# Reading a minibinder's interface with RsfS

The target is ribosomal silencing factor RsfS.

Target sequence: MTSDELVKKIADLALDKKAKQITILNLKEIIDYADYFILMTGESSLQIKAISDHIEDELAKQGIKAYSKEGYDYLRWVLLDYVDVVVHIFNHETREFYGIERLYADAKMELITEEEL

Starting binder: QETEKEKIKEMLKELKEEVLKSLEEENEEGVEQFAKLVRDPASLIGEEAAEKFDEAIEIFDGRPGPRVLLIFLDFLLKTAEQ

Co-folded model of the target and the binder:
């Protein structure tokens, strides 16, 4: 599965669990160590856990395992590392505080909404 | 001063290269050592950078991984270039 296909699959899985503000940053011309970041917001710790678990569980059914998972203990910022695609699941306050979108503002950005299915 | 600012930027670039090597070699032990080294340059750049780093330490239970460290190093480098 290419990174282009993987990031779109992850966006769909995030929508299954009602992740908000799903944002794909295309980093191919910006950094050398990932193709995409995909950012999203969960409205509670429970939802952040559900989003994270759903993405991992569904990708594992296709033989795709995260290289690493971070932040799962406290559910404020969960990072799933799929090498070419890095998943970032935030609560609202943490996402505002770090502003990953502003850091990589030169990246081409795609916003995924529930009505773009 | 320009010389001091250039020294901080050089230090950050070298640290970023070491974190990238750890990521490519899958060496997590080295990553923990690099996290300890990021804190001092963050303080030199400013209080906001130091606060973001300290909060990340809490978020990641004391062990931010190489992807997190790279994001912070990119932030610090962009801030230092201003």
């Amino acid at each position: 599965m290419t990174s282009d296909e993987l990031v779109k699959k992850i966006a769909d899985l995030a929508l299954d669990k009602k992740a908000k503000q799903i944002t794909i940053l295309n980093l191919k011309e910006i950094i050398d160590y990932a193709d995409y970041f995909i950012l999203m917001t969960g409205e509670s710790s429970l939802q952040i856990k559900a989003i994270s678990d759903h993405i991992e569980d569904e990708l594992a059914k296709q033989g795709i395992k995260a290289y690493s998972k971070e932040g799962y203990d406290y559910l404020r910022w969960v990072l799933l590392d799929y090498v070419d695609v890095v998943v970032h699941i935030f609560n609202h306050e943490t996402r505002e505080f770090y502003g990953i979108e502003r850091l990589y503002a030169d990246a081409k950005m795609e916003l995924i909404t529930e009505e773009e299915l | 001063q320009e010389t001091e600012k250039e020294k901080i930027k050089e230090m950050l670039k070298e640290l970023k290269e070491e974190v990238l090597k750890s990521l490519e070699e899958e060496n997590e032990e080295g990553v923990e050592q690099f996290a300890k080294l990021v804190r001092d340059p963050a303080s030199l750049i400013g209080e906001e950078a130091a606060e973001k780093f300290d909060e990340a330490i809490e978020i990641f239970d004391g062990r931010p991984g190489p992807r997190v460290l790279l994001i912070f190093l990119d932030f610090l480098l962009k801030t230092a270039e201003q």

Nothing here is measured: every structure and outcome is a computed prediction.

## Helix 3 and its neighbours

Q: Evaluate binder mutations leucine 20 to lysine, serine 22 to alanine and lysine 52 to phenylalanine: is the predicted binder better, worse or equivalent?

A: Equivalent, so the starting design remains the reference, the best so far on which each trial builds. Binder Lys20 adds a salt bridge to target Asp32, while Phe52 keeps lying against target Phe97 and Tyr98 but loses the hydrogen bond to Phe97's backbone. These effects may cancel. Binder position 22 makes no lasting contact.

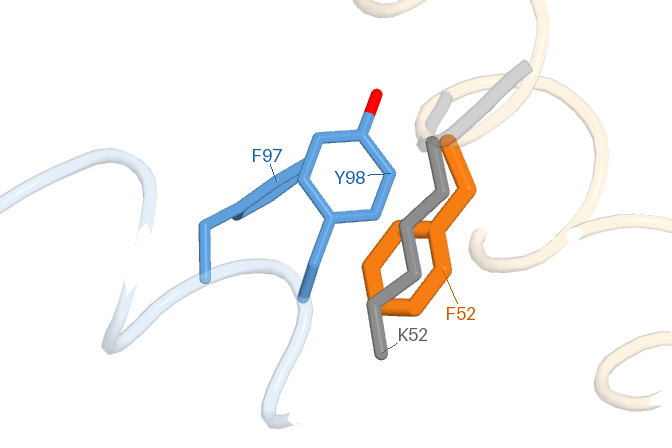
Lysine 52 to phenylalanine, with the old side chain gray, the new one orange, and target Phe97 and Tyr98 blue. Only one of the repeated predictions is pictured each time, with dashes for its possible hydrogen bonds; the description keeps to bonds found in a majority of the models.

Q: What are phenylalanine 60 to leucine and aspartate 61 to glutamate expected to do to binding?

A: Likely diminish it. The smaller Leu60 still meets target Glu70 and Trp77 but no longer Gly71. Glu61 trades a hydrogen bond to target Tyr74 for backbone bonds and keeps a negative charge near target Asp73. Either mutation could be responsible.

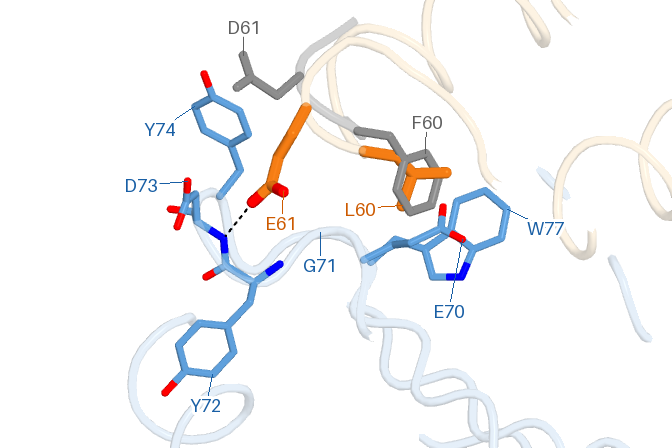
Phenylalanine 60 to leucine and aspartate 61 to glutamate, with target Gly71, Asp73, Tyr74 and Trp77.

Q: Categorise aspartate 61 to threonine, arginine 67 to lysine and valine 68 to aspartate together: affinity-enhancing, affinity-reducing or affinity-neutral?

A: Affinity-reducing, by prediction. Lys67 retains the salt bridge to target Asp81, but Thr61 loses target Tyr74. Asp68 places an acid beside target Glu70, whose hydrogen bond to binder Gly65 disappears. Repulsion plausibly contributes.

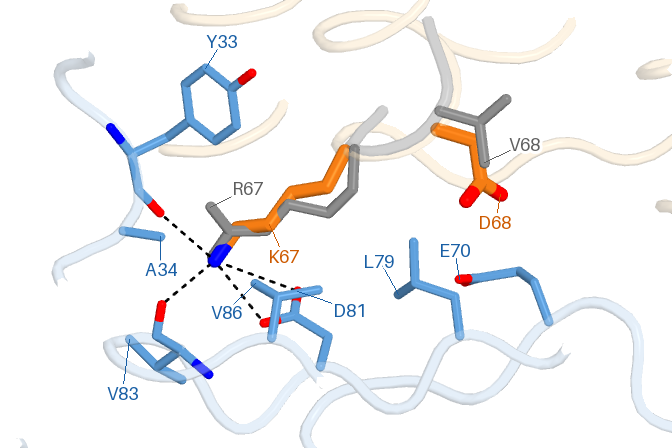
Arginine 67 to lysine and valine 68 to aspartate, with target Tyr33, Glu70 and Asp81.

Q: In predicted binding, is leucine 20 to lysine with arginine 67 to lysine an improvement or a regression?

A: An improvement, and the new reference. Lys20 exchanges contact with target Tyr33 for a salt bridge to Asp32. Lys67 gives up target Leu79 and Val86 but still bonds to Asp81 and the backbones of Tyr33 and Val83. Positive charges seem to suit this acidic patch, although neither mutation is tested alone.

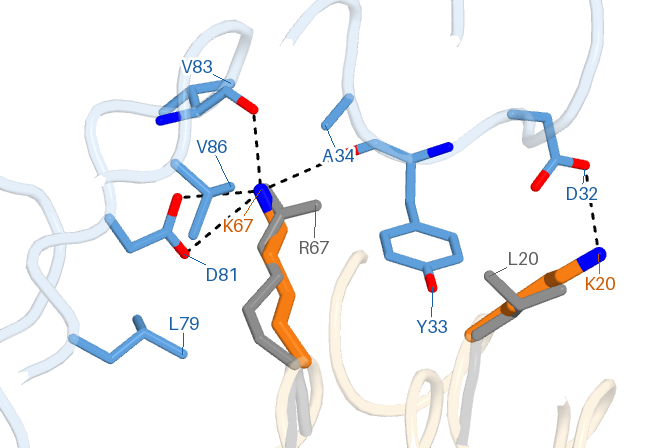
Leucine 20 to lysine and arginine 67 to lysine, with target Asp32, Tyr33 and Asp81.

## Around target Trp77 and Tyr98

Q: True or false: alanine 56 to glutamine, isoleucine 59 to threonine and arginine 63 to histidine together would favor binding.

A: False; they are predicted to disfavor it. Binder Ile59 spans target Arg76, Trp77 and Tyr98, whereas the smaller, polar threonine reaches only Trp77. Gln56 adds contact with target Tyr98, and position 63 stays peripheral. Reduced hydrophobic coverage may explain the decline.

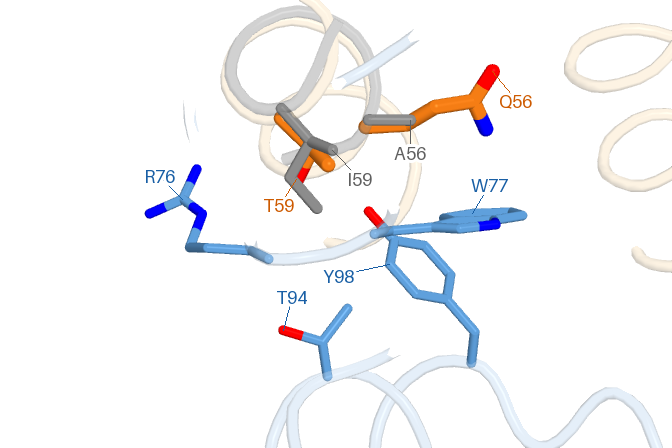
Alanine 56 to glutamine and isoleucine 59 to threonine, with target Arg76, Trp77 and Tyr98.

Q: Consider isoleucine 59 to arginine with lysine 67 to glutamate. Does the pair raise, lower or preserve modelled binding?

A: Lowers it sharply. Glu67 faces target Asp81 with a like charge in place of a salt bridge, and Arg59 leaves isoleucine's partners for target Phe97. The binder shifts position, suggesting that its anchoring is disturbed.

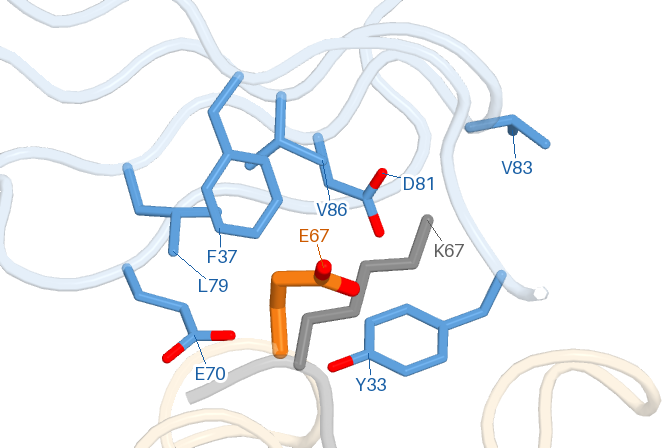
Lysine 67 to glutamate, with target Tyr33, Leu79, Asp81 and Val86.

Q: Evaluate glutamate 55 to tryptophan with glycine 65 to lysine: better binder, worse binder or equivalent?

A: A worse binder, as modelled. Trp55 spreads over target Thr94, Phe97 and Tyr98 but forfeits the salt bridge to Arg76. Lys65 adds contact with target Ser68 and Glu70. The cost may lie in the missing charge pair or in losing glycine's flexibility in the binder loop.

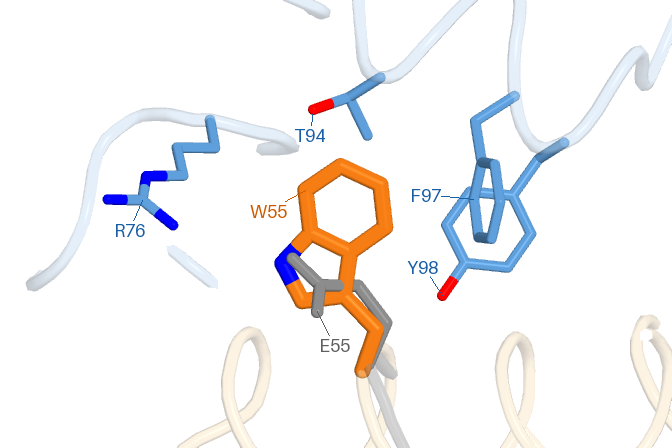
Glutamate 55 to tryptophan, with target Arg76, Phe97 and Tyr98.

## Helices 3 and 4

Q: What are proline 66 to phenylalanine and phenylalanine 75 to methionine expected to do to binding?

A: Likely enhance it, and both join the reference. Met75 rests against target Leu103 as phenylalanine does, and position 66 has no persistent partner either way. Elsewhere, binder Leu23 gains contact with target Tyr67, and binder Phe72 with target Tyr98. Helix 4 may settle differently, but the direct contacts leave the gain unexplained.

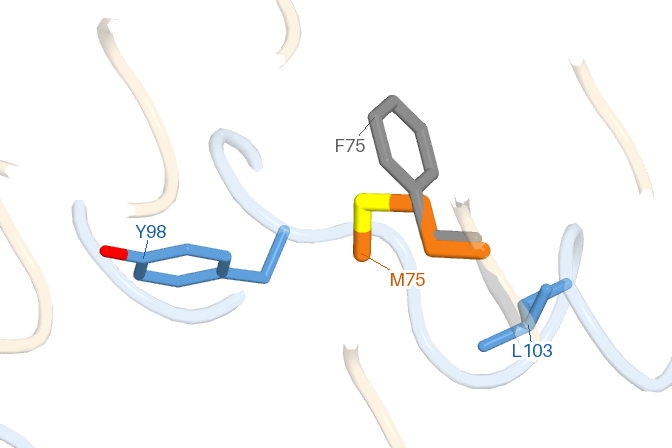
Phenylalanine 75 to methionine, with target Tyr98 and Leu103.

Q: In predicted binding, is glutamate 55 to tryptophan with methionine 75 to tryptophan an improvement or a regression?

A: A regression. Trp75 adds bulk yet still meets only target Leu103. Trp55 again gains neighbours while losing target Arg76. Since both trials with Trp55 decline, the salt bridge probably matters more than the extra contact, though neither isolates it.

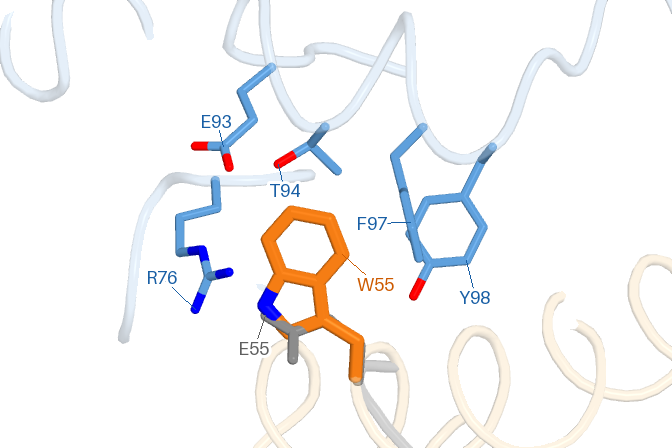
Glutamate 55 to tryptophan, with target Arg76, Glu93, Phe97 and Tyr98.

Q: True or false: relative to the reference, isoleucine 71 to glycine with aspartate 74 to tryptophan would favor binding.

A: False; predicted binding is far worse, and the binder cannot be placed reliably. In the reference, Ile71 covers target Phe37, and Asp74 hydrogen-bonds to target Tyr33 and Tyr104. Glycine removes a hydrophobic side chain and tends to loosen helices, while tryptophan cannot accept those bonds. Either could undo this surface.

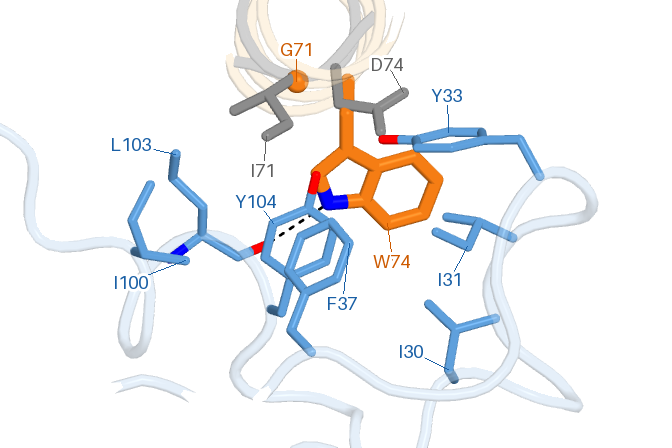
Isoleucine 71 to glycine and aspartate 74 to tryptophan, with target Tyr33, Phe37 and Tyr104.

Q: Categorise alanine 56 to phenylalanine with phenylalanine 60 to leucine: affinity-enhancing, affinity-reducing or affinity-neutral?

A: Affinity-reducing, as computed. Phe56 leans on target Trp77 and Tyr98, but Leu60 again loses target Gly71, and binder Leu23 and Glu26 part from target Tyr67. A ring at binder position 56 apparently cannot stand in for one at 60.

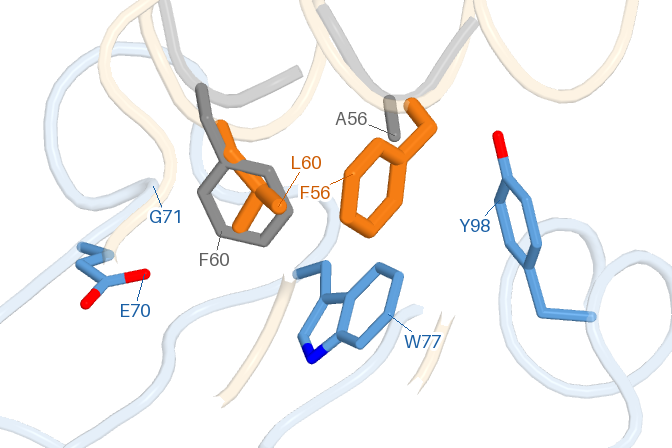
Alanine 56 to phenylalanine and phenylalanine 60 to leucine, with target Gly71, Trp77 and Tyr98.

## The loops near target Tyr67 and Asp73

Q: Consider glutamate 26 to arginine with aspartate 61 to serine. Does the pair raise, lower or preserve predicted binding?

A: Raises it, and both are carried forward. Ser61 hydrogen-bonds to target Asp73, replacing an encounter between acids, while Arg26 keeps the contact with target Tyr67. Relief of repulsion is a reasonable explanation, though arginine may contribute too.

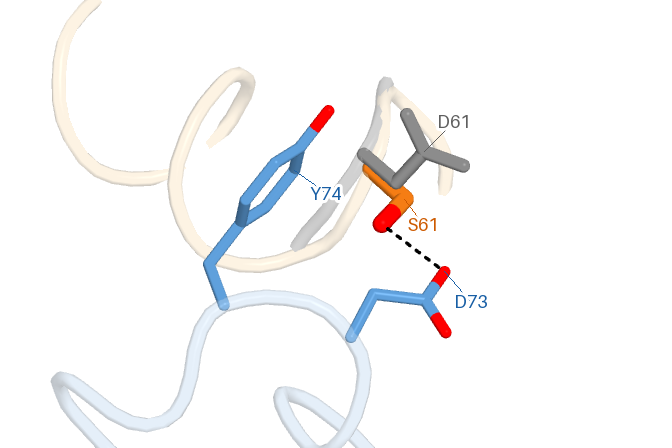
Aspartate 61 to serine, with target Asp73 and Tyr74.

Q: Evaluate leucine 23 to isoleucine with serine 61 to glutamate: better binder, worse binder or equivalent?

A: Worse, by prediction. Glu61 brings negative charge back beside target Asp73 and loses serine's hydrogen bond. The differently branched Ile23 no longer holds target Tyr67, and binder Arg26 lets go as well. Both sites may share the cost.

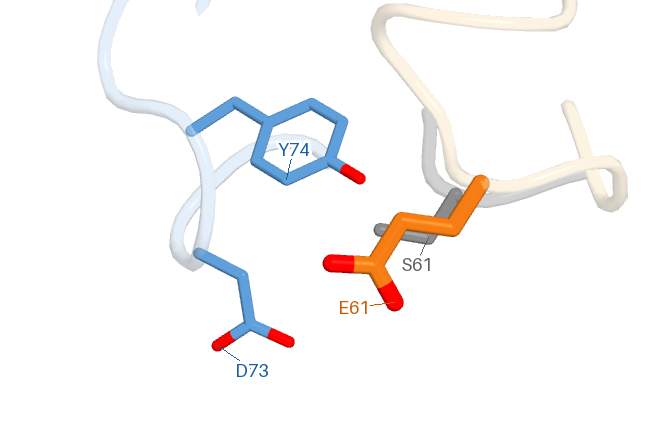
Serine 61 to glutamate, with target Asp73 and Tyr74.

## The rim and the scaffold behind it

Q: What are leucine 12 to alanine, alanine 50 to leucine and glutamate 58 to lysine expected to do to binding?

A: Likely enhance it; all three enter the reference. Binder positions 12 and 50 have no stable target partner, and 58 only grazes target Tyr74 before and after. The contacts do not explain this gain.

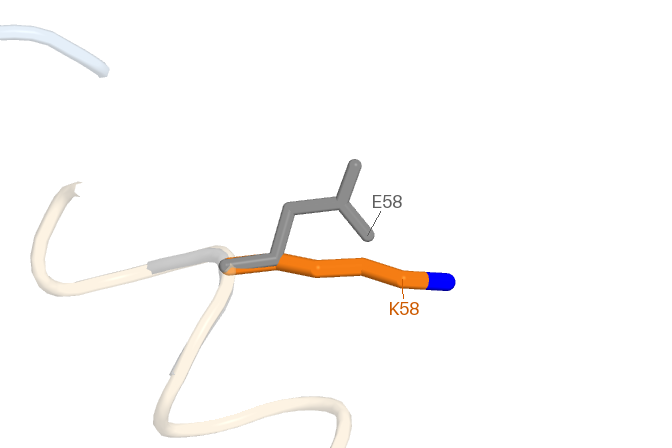
Glutamate 58 to lysine, with no target residue near enough to draw.

Q: Categorise valine 38 to threonine with glycine 46 to serine: affinity-enhancing, affinity-reducing or affinity-neutral?

A: Strongly affinity-reducing, as modelled. Neither position consistently touches the target, yet binder Glu28 loses its hydrogen bond to target Tyr67, and binder Glu17 approaches the like charge of target Asp32. The mutations may act indirectly, by unsettling helix 2 or the following loop.

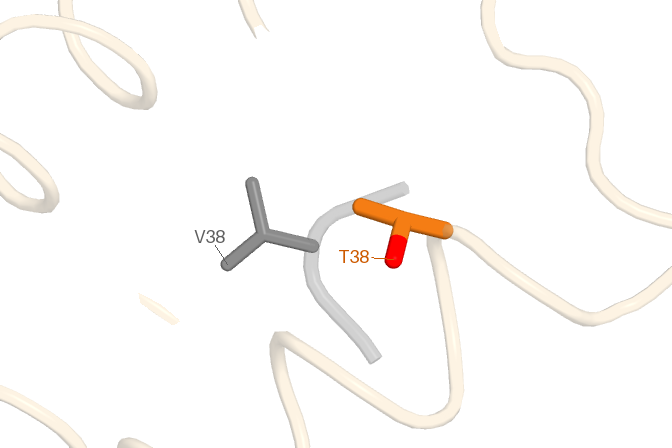
Valine 38 to threonine, with the old binder overlaid on the new pose and no target residue within drawing range.

Q: In predicted binding, is lysine 58 to asparagine with isoleucine 59 to alanine an improvement or a regression?

A: A large regression. Position 58 remains marginal, but Ala59 is too short to fill isoleucine's place against target Arg76, Trp77 and Tyr98. Together with the threonine and arginine trials, this suggests that binder Ile59 is an anchor, although each includes other mutations.

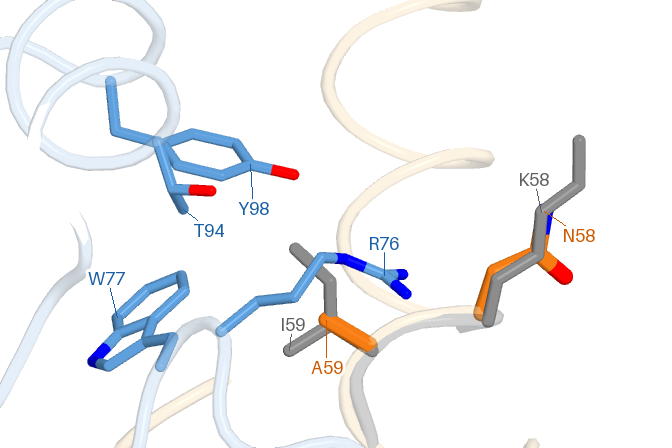
Lysine 58 to asparagine and isoleucine 59 to alanine, with target Arg76, Trp77 and Tyr98.

Q: True or false: glutamate 24 to lysine with serine 61 to asparagine would favor binding.

A: False; predicted binding is about the same, so the reference stands. Asn61 keeps the hydrogen bond to target Asp73 and also bonds to Tyr74, while position 24 stays disengaged. Either neutral hydrogen-bond donor, serine or asparagine, appears adequate here.

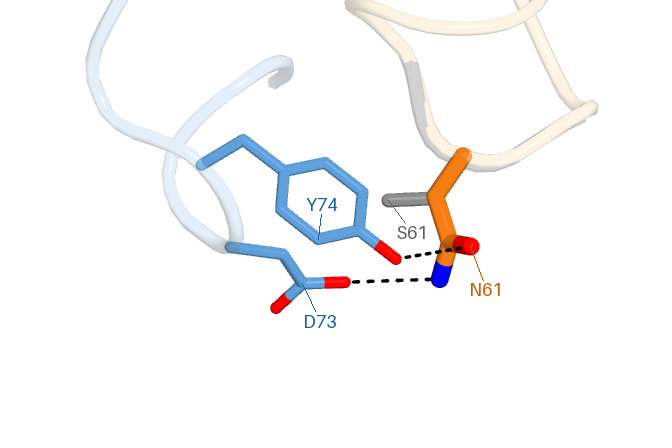
Serine 61 to asparagine, with target Asp73 and Tyr74.

Q: Consider lysine 16 to tryptophan, glutamate 51 to leucine and proline 64 to tyrosine. Do they raise, lower or preserve computed binding?

A: They lower it greatly. Trp16 settles against target Tyr33, Leu51 keeps target Phe97, and position 64 still only brushes target Glu70. Binder Arg63 gains a salt bridge to target Asp73, while binder Asp74 loses target Leu103. These changes hardly explain so large a drop; losing the loop's rigid proline might.

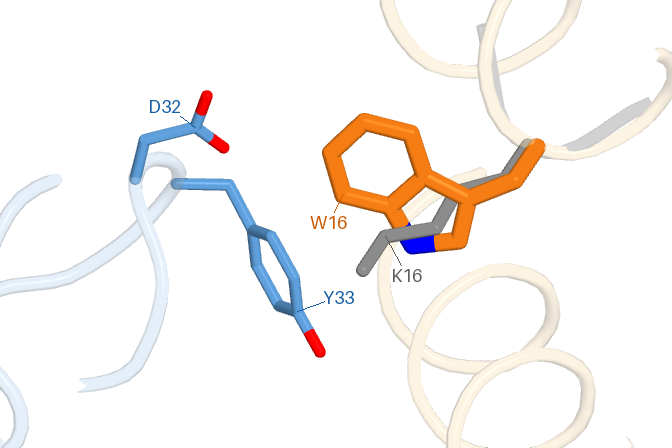
Lysine 16 to tryptophan, with target Asp32 and Tyr33.

## The whole interface

The best design is predicted to bind far better than the start. It carries leucine 12 to alanine, leucine 20 to lysine, glutamate 26 to arginine, alanine 50 to leucine, glutamate 58 to lysine, aspartate 61 to serine, proline 66 to phenylalanine, arginine 67 to lysine and phenylalanine 75 to methionine.

Final binder: QETEKEKIKEMAKELKEEVKKSLEERNEEGVEQFAKLVRDPASLIGEEALEKFDEAIKIFSGRPGFKVLLIFLDMLLKTAEQ

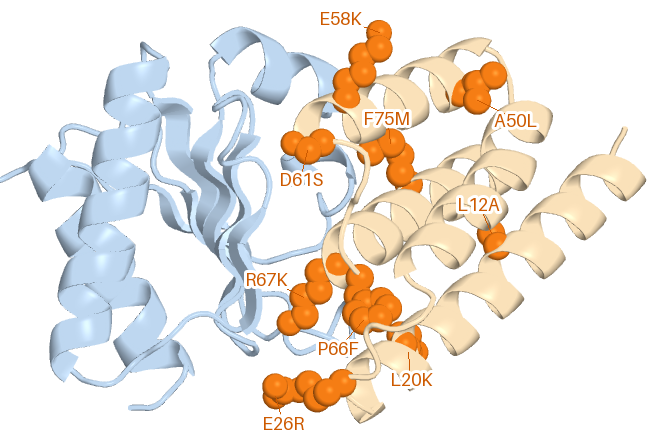
The final complex, with the target pale blue, the binder pale orange and side chains that differ from the start as orange spheres.

The predictions favor well-fitted hydrophobic side chains on the binder: Ile59 against target Trp77 and Tyr98, Phe60 against target Gly71 and Trp77, Ile71 on target Phe37, Met75 on target Leu103, and Leu23 on target Tyr67.

Around these, they favor complementary polar groups: binder Lys20 and Lys67 opposite target Asp32 and Asp81, binder Glu55 opposite target Arg76, binder Asp74 bonding to target Tyr33 and Tyr104, and serine or asparagine at binder position 61 beside target Asp73.

With the caution that every trial combines mutations, the predictions disfavor acids at binder positions 61, 67 and 68, smaller residues at 59, 60 and 71, and tryptophan in place of Glu55 or Asp74. They also favor keeping binder Val38, Gly46 and Pro64, which may support the interface despite having little or no contact with the target.